Student: The target is a bacterial protein of the PF04002 family. What site is the nanobody modelled against?

Tutor: A largely hydrophobic face of strands, bordered by loops and a helix that carry charges. Every structure and outcome here comes from prediction, with no binding measured.

Student: The target's sequence is: MFMVLYLDNQHRLLESETLFAGSVNHVQVHSREVVKSALRFNAAAVVLAHNHPSGDPEPSQCDRNITGRLKEALELVDVKTLDHLVVGRDGIVSFAERGWL

The starting nanobody, numbered sequentially like the target, is: QVQLVESGGGLVQAGGSLRLSCAASGFTSDISLSAWFRRAPGKEREFVAHILYASGSTEYTDSVKGRFTISRDHAKNTVSLQMNSLRPEDTAVYYCAKAMYRGDRPYQYWGQGTRVTVSA

Backbone model:
């Protein structure tokens, strides 16, 4: 499951959306739809979240590519990507803590 | 300073139930992901369940689906794990973890763990 949390300037939740359920290796993440939702909700920021409950907690190249595309698209409309949290088998990984954002 | 304190562990017979709680103190914010992990004797730590605190969205490892329920209580600033139909293989130390933000900076916190023993 891959989710977007839409936040205001005080990082309070405005809305959440599930982008896709199941495999996180989808190449068809529609950044247009995320941008539309961010604007509709008047979001100032987002946090991305997904899980690898039975697999390696290390983010995949696909996860990094999706995050980069979303970050770039959202920056064009002044929406900050605060983080991407990945919950794996033995822990939680933060893209921001890793310096990837 | 954030501190996480687990409670509710103990000894229970197979088929029984326990409710674990994770109380967070020392913060007033907000966006977080809370999770339970467990470590059985002689094994590596493994994911059990998580909840996105603000939205209430949940996920579970396959072996506990339908038996365990993670939930949150905003008023008490707690996350709970209701464990039903317990099995001997659920015997482990259960750890609560929380990823959260202070401003834009991420932090992770872990509790000390609470022991659950399920006898046959």
């Amino acid at each position: 499951m891959f989710m977007v949390l839409y936040l205001d300037n005080q990082h309070r939740l405005l809305e959440s959306e599930t982008l896709f359920a199941g495999s996180v290796n989808h190449v068809q993440v529609h950044s247009r739809e995320v941008v539309k939702s961010a604007l509709r909700f008047n979001a100032a920021a987002v946090v991305l979240a997904h899980n690898h409950p039975s697999g390696d907690p290390e983010p995949s190249q696909c996860d990094r590519n999706i995050t980069g595309r979303l970050k770039e698209a959202l920056e064009l409309v002044d929406v900050k990507t605060l983080d991407h949290l990945v919950v794996g088998r033995d822990g939680i990984v933060s893209f921001a803590e890793r310096g990837w954002l | 300073q954030v501190q996480l304190v687990e409670s509710g562990g103990g000894l229970v017979q197979a088929g029984g139930s326990l409710r674990l709680s994770c109380a967070a103190s020392g913060f007033t914010s907000d966006i977080s992901l809370s999770a339970w992990f467990r470590r059985a004797p002689g094994k590596e730590r493994e994911f059990v369940a998580h909840i996105l605190y603000a939205s209430g969205s949940t996920e579970y490892t396959d072996s506990v689906k339908g038996r365990f329920t993670i939930s949150r209580d905003h008023a008490k600033n707690t996350v709970s794990l209701q464990m039903n139909s317990l099995r001997p293989e659920d015997t482990a130390v259960y750890y609560c973890a929380k990823a959260m933000y202070r401003g834009d900076r991420p932090y992770q916190y872990w509790g000390q763990g609470t022991r659950v023993t399920v006898s046959a």

The first step is Y101G in CDR3, where the tyrosine lies against target D83 and hydrogen-bonds to it. What happens?

Tutor: The modelled interaction gets weaker than in the parent, meaning the best design so far. No reliable pose emerges, plausibly because glycine supplies neither ring nor hydroxyl.

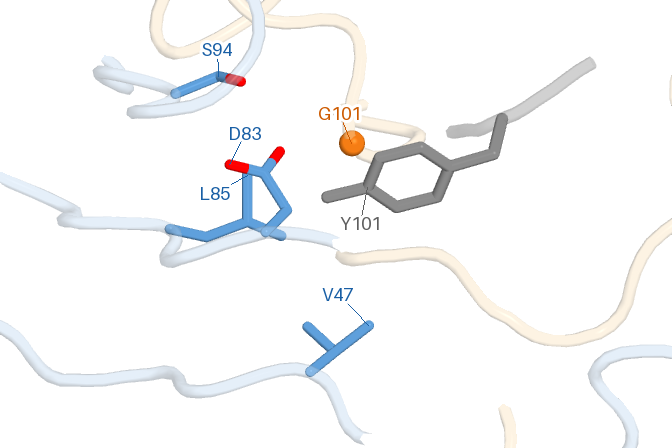
Y101G laid onto the parent's pose, with the old side chain gray, the new residue orange, and target V47, D83, L85 and S94 blue. Here and below, any dashes link polar atoms that lie close in one sampled model; the text counts only contacts that most of the models share.

Student: In CDR2, A54 touches target L13. What about A54S?

Tutor: A predicted loss, with the placement uncertain. A hydroxyl may be unwelcome beside that leucine.

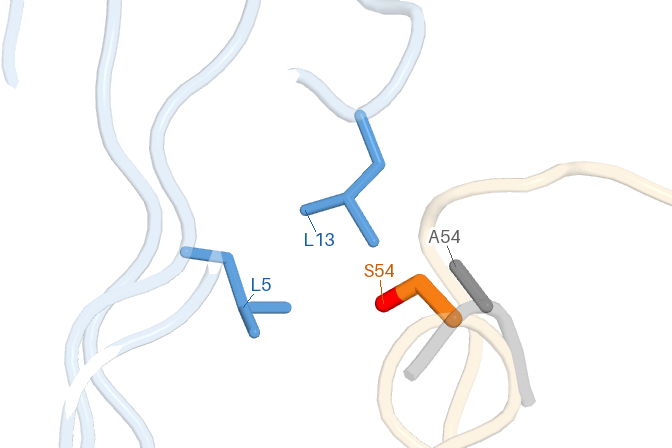
A54S with target L5 and L13.

Student: And A54V, at the same L13 contact?

Tutor: That is computed to be strongly unfavorable, again without a dependable pose. Since serine also loses, the spot probably has little room beyond a methyl group.

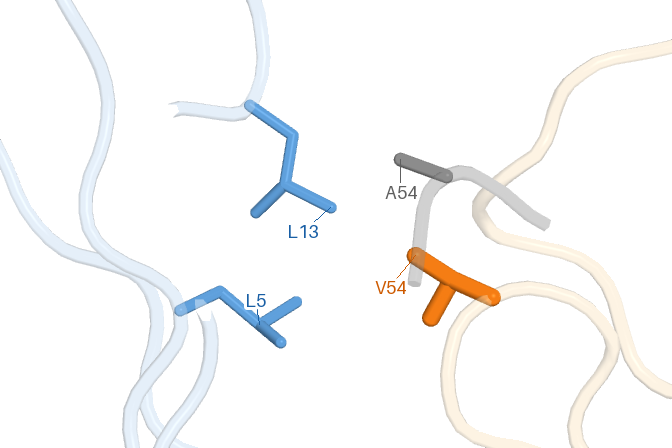
A54V with target L5 and L13.

Student: P106 in CDR3 rests on the target's helix at A96 and E97. What does P106K do?

Tutor: It is predicted to bind far more weakly, and the pose is unresolved. Proline's shape may matter more than any attraction between lysine and E97.

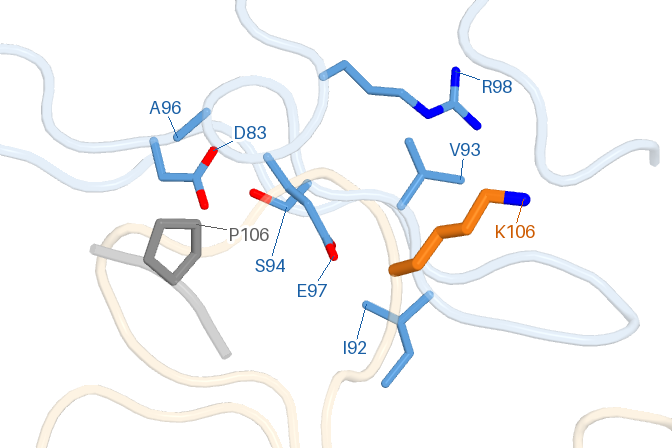
P106K laid onto the parent's pose, near target S94, A96 and E97.

Student: S55T/D104E changes a CDR2 serine grazing target M3, L5, L13 and S16, and a CDR3 aspartate salt-bridged to target K80. The result?

Tutor: A large predicted loss, with no trustworthy geometry. The longer acid might misplace the bridge, but either substitution could be responsible.

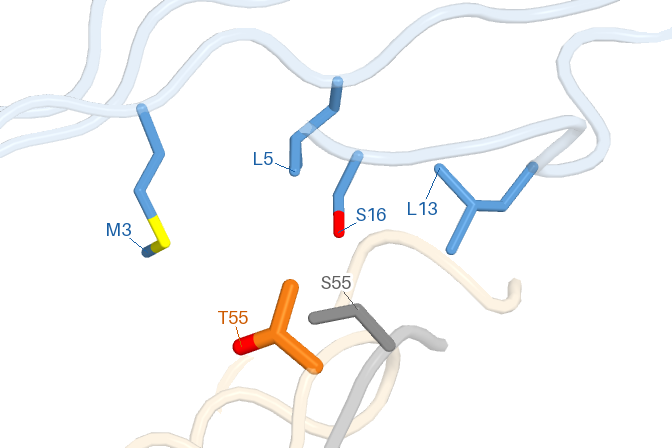
S55T with target M3, L5, L13 and S16.

Student: A99 in CDR3 sits on target L85 and I92. How does A99V fare?

Tutor: The modelled interaction gets much stronger, and this becomes the parent. Valine meets the same two strand residues, probably filling the hydrophobic space better. Binder D104 adds a hydrogen bond to target H11 and contacts with K80 and L82, while binder Q108 loses its packing against I92.

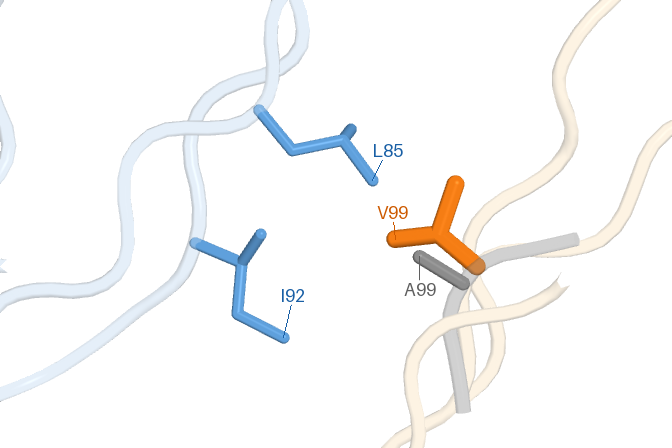
A99V with target L85 and I92.

Student: What about S34T/Y53S, in CDR1 and CDR2? Neither original residue touches the target consistently.

Tutor: A predicted gain, so both are carried forward. Neither new residue makes a lasting contact, and binder E59 leaves target N51, so the contacts don't explain it.

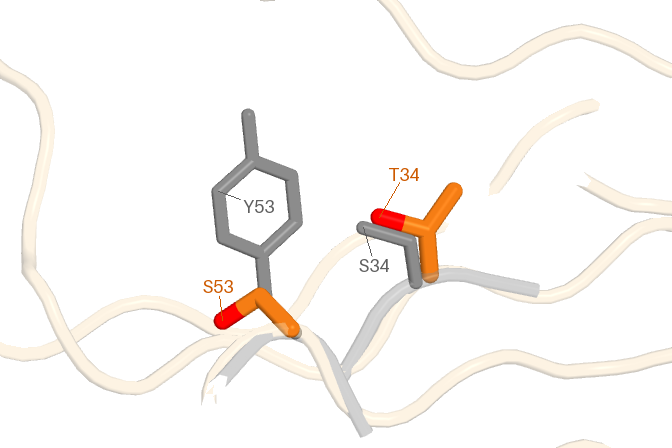
S34T/Y53S, with no target residue close enough to draw.

Student: L52 in CDR2 leans on target A49. What follows from L52T?

Tutor: Predicted binding is far weaker. Threonine has no stable contact, although binder E59 returns to target N51. It is probably too short to reach the strand as leucine does.

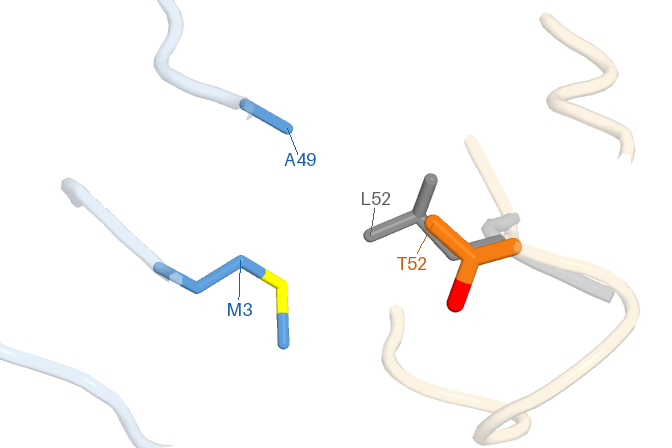
L52T with target M3 and A49.

Student: In CDR1, I31 touches target L7 and H11; in CDR3, Q108 hydrogen-bonds to the backbone of target I92. What does I31R/Q108Y give?

Tutor: A large predicted loss, leaving the placement in doubt. A charge beside L7 or removal of the glutamine amide could each be costly.

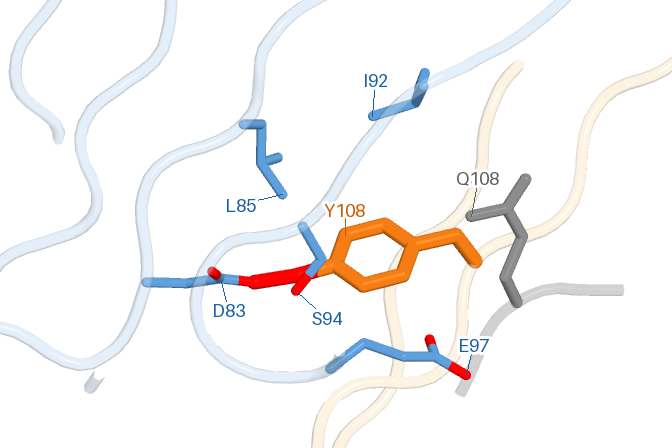
Q108Y with target D83, L85, I92, S94 and E97.

Student: In this parent, Y101 touches target L82 and D83, still hydrogen-bonding to D83. How about Y101D?

Tutor: The modelled interaction gets much weaker, and no pose is convincing. The ring is gone, and the new carboxylate would likely repel D83.

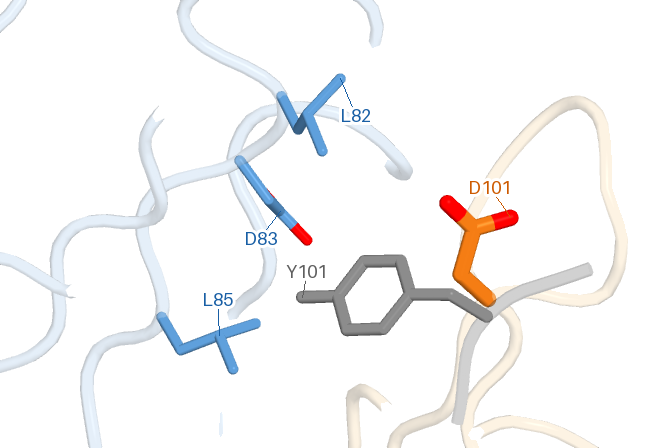
Y101D with target L82, D83 and L85.

Student: And Y101T, with an uncharged hydroxyl at those same contacts?

Tutor: Also a large predicted loss without a settled pose. Repulsion alone cannot explain this position; tyrosine's reach and broad surface seem to matter.

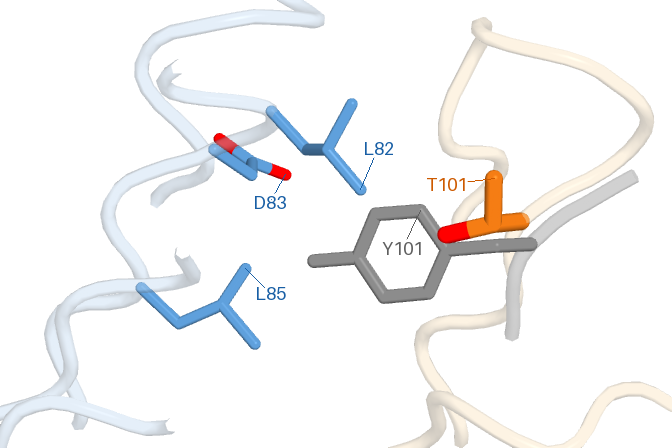
Y101T with target L82, D83 and L85.

Student: S55 skims target M3, L5, L13 and S16, and the backbone of G103 in CDR3 hydrogen-bonds to target H11. What does S55T/G103A do?

Tutor: Predicted binding is about unchanged, so the parent stays. T55 skims the same residues; A103 loses the bond, while binder D104 settles against H11. This hints that D104E drove the earlier loss, though the parent differed.

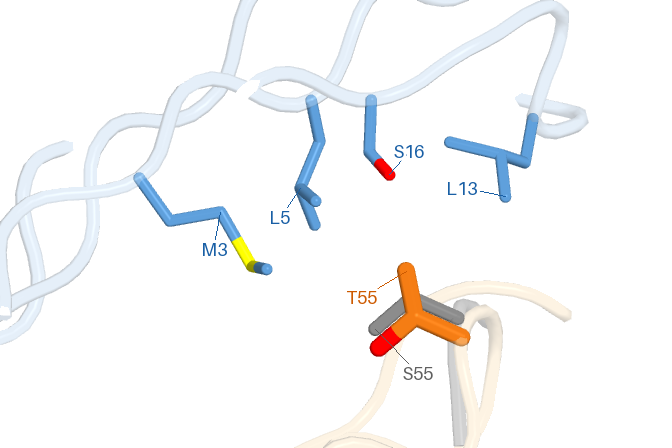
S55T beside target M3, L5, L13 and S16.

Student: A35 in CDR1 brushes target I92, and E59 in CDR2 lies against target M1. What about A35I/E59Q?

Tutor: It is computed to be very unfavorable. I35 presses on I92, but Q59 only grazes target N51, binder W110 loses target G91, and binder E44 approaches the like-charged target D90. The added bulk may shift the framework, though neither substitution is isolated.

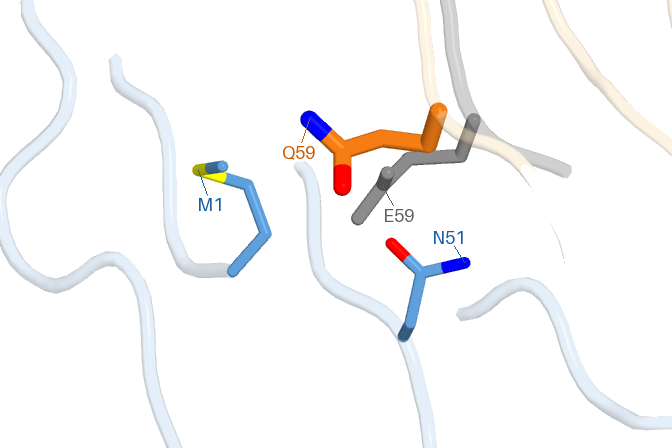
E59Q with target M1 and N51.

Student: The binder's H50, in CDR2, contacts target V87. How does H50Y compare?

Tutor: About level in the prediction, and it isn't kept. Tyrosine reaches target M1 and N51 as well as V87, so extra contact need not bring a gain.

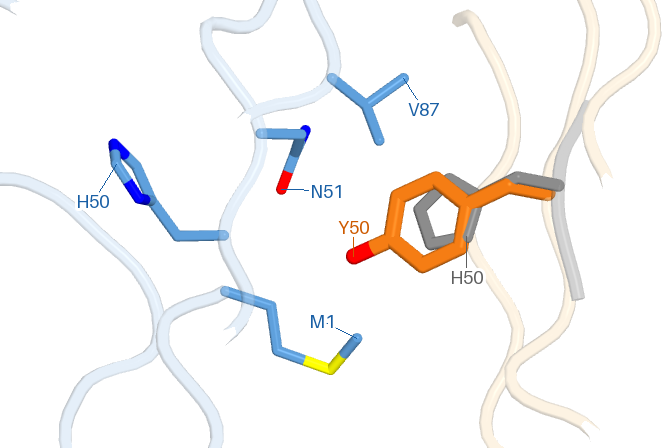
Binder H50Y with the target's M1, H50, N51 and V87.

Student: And M100Q, at a CDR3 position with no regular target partner?

Tutor: The modelled interaction holds steady, and the parent remains. Glutamine finds no partner either, which probably explains the indifference.

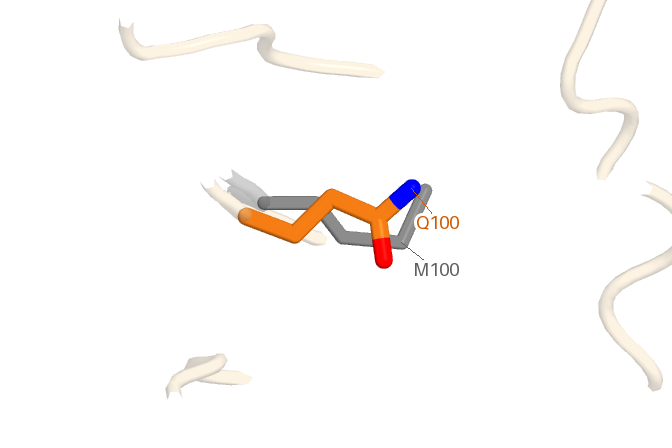
M100Q, with no target residue close enough to draw.

Student: E59M/Y101N changes the residue on target M1 and the one on target L82 and D83. What happens?

Tutor: It is predicted to bind much more weakly, with no clear pose. That fits the other Y101 replacements, although E59M may contribute.

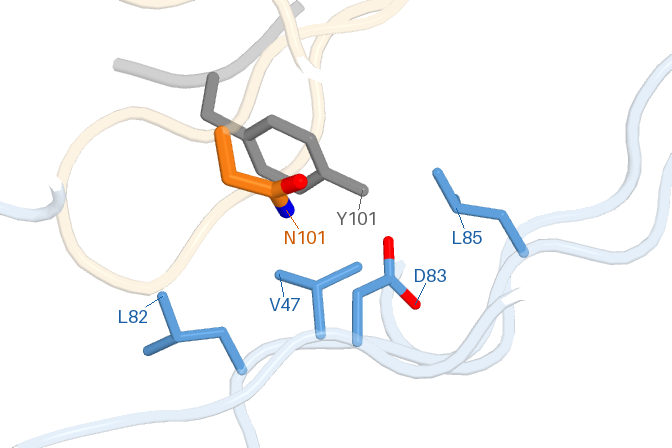
Y101N with target V47, L82, D83 and L85.

Student: D30 in CDR1 only just reaches target H11 and R12. What does D30L do?

Tutor: It is predicted to bind more tightly and becomes the parent. Leucine lies against R12, perhaps using the nonpolar stretch of the arginine side chain.

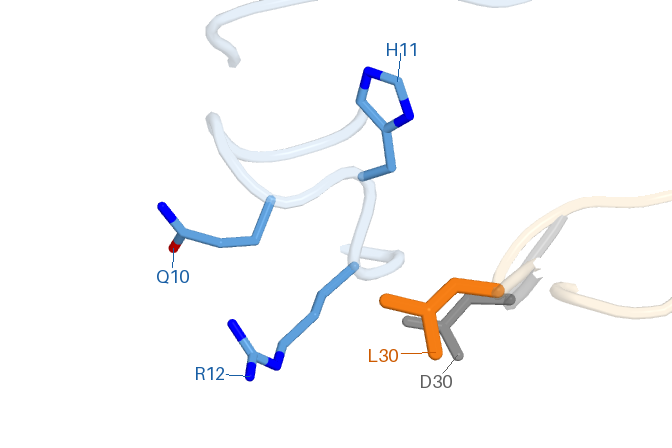
D30L with target Q10, H11 and R12.

Student: What about P106L, at the contact with target A96 and E97?

Tutor: A large predicted loss, with the pose undetermined. Both charged and hydrophobic replacements lose, suggesting that proline's compact ring or backbone constraint is what counts.

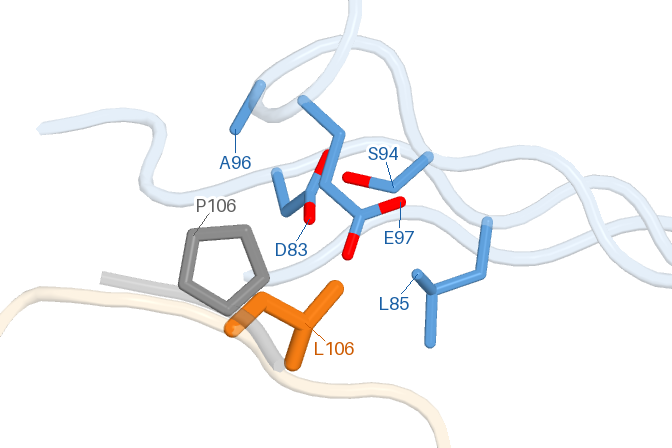
P106L with target D83, L85, S94, A96 and E97.

Student: I31 rests on target L7. D104 bridges to target K80, touches L82 and hydrogen-bonds to H11. How does I31T/D104R fare?

Tutor: The modelled interaction gets far weaker. T31 merely brushes target L7, H11 and V47. R104 still touches K80 and L82, but loses the hydrogen bond and puts a positive charge beside the lysine. Both changes plausibly hurt.

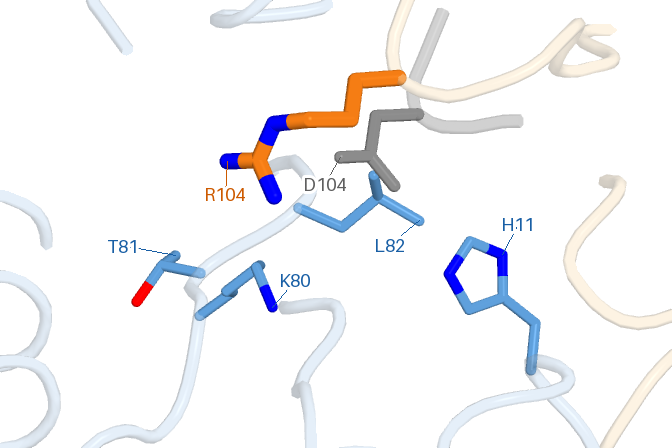
D104R with target H11, K80, T81 and L82.

Student: Which design ranks highest overall?

Tutor: D30L/S34T/Y53S/A99V, predicted to bind far more tightly than the start, with a confidently modelled interface: QVQLVESGGGLVQAGGSLRLSCAASGFTSLISLTAWFRRAPGKEREFVAHILSASGSTEYTDSVKGRFTISRDHAKNTVSLQMNSLRPEDTAVYYCAKVMYRGDRPYQYWGQGTRVTVSA

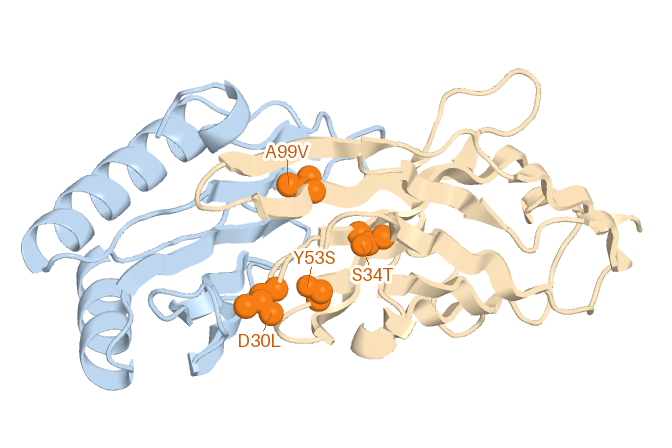
The final complex, with the target pale blue, the binder pale orange, and side chains that differ from the start as orange spheres.

Student: So what does this target want from a binder?

Tutor: The predictions favor closely fitted hydrophobic side chains over its strands: V99 on target L85 and I92, L52 on M3 and A49, and a small A54 beside the neighboring L13. Around them, they favor Y101 at target D83, D104 by K80 and H11, P106 against the helix, and L30 on R12. Framework F37, R45, F47 and W110 meet the target's loop from R89 to G91, though no step varies them.

They disfavor replacing Y101 or P106, shortening L52 and enlarging A54. Paired substitutions also suggest, less firmly, keeping I31 and Q108, and avoiding bulk at binder position 35 or positive charge facing target K80.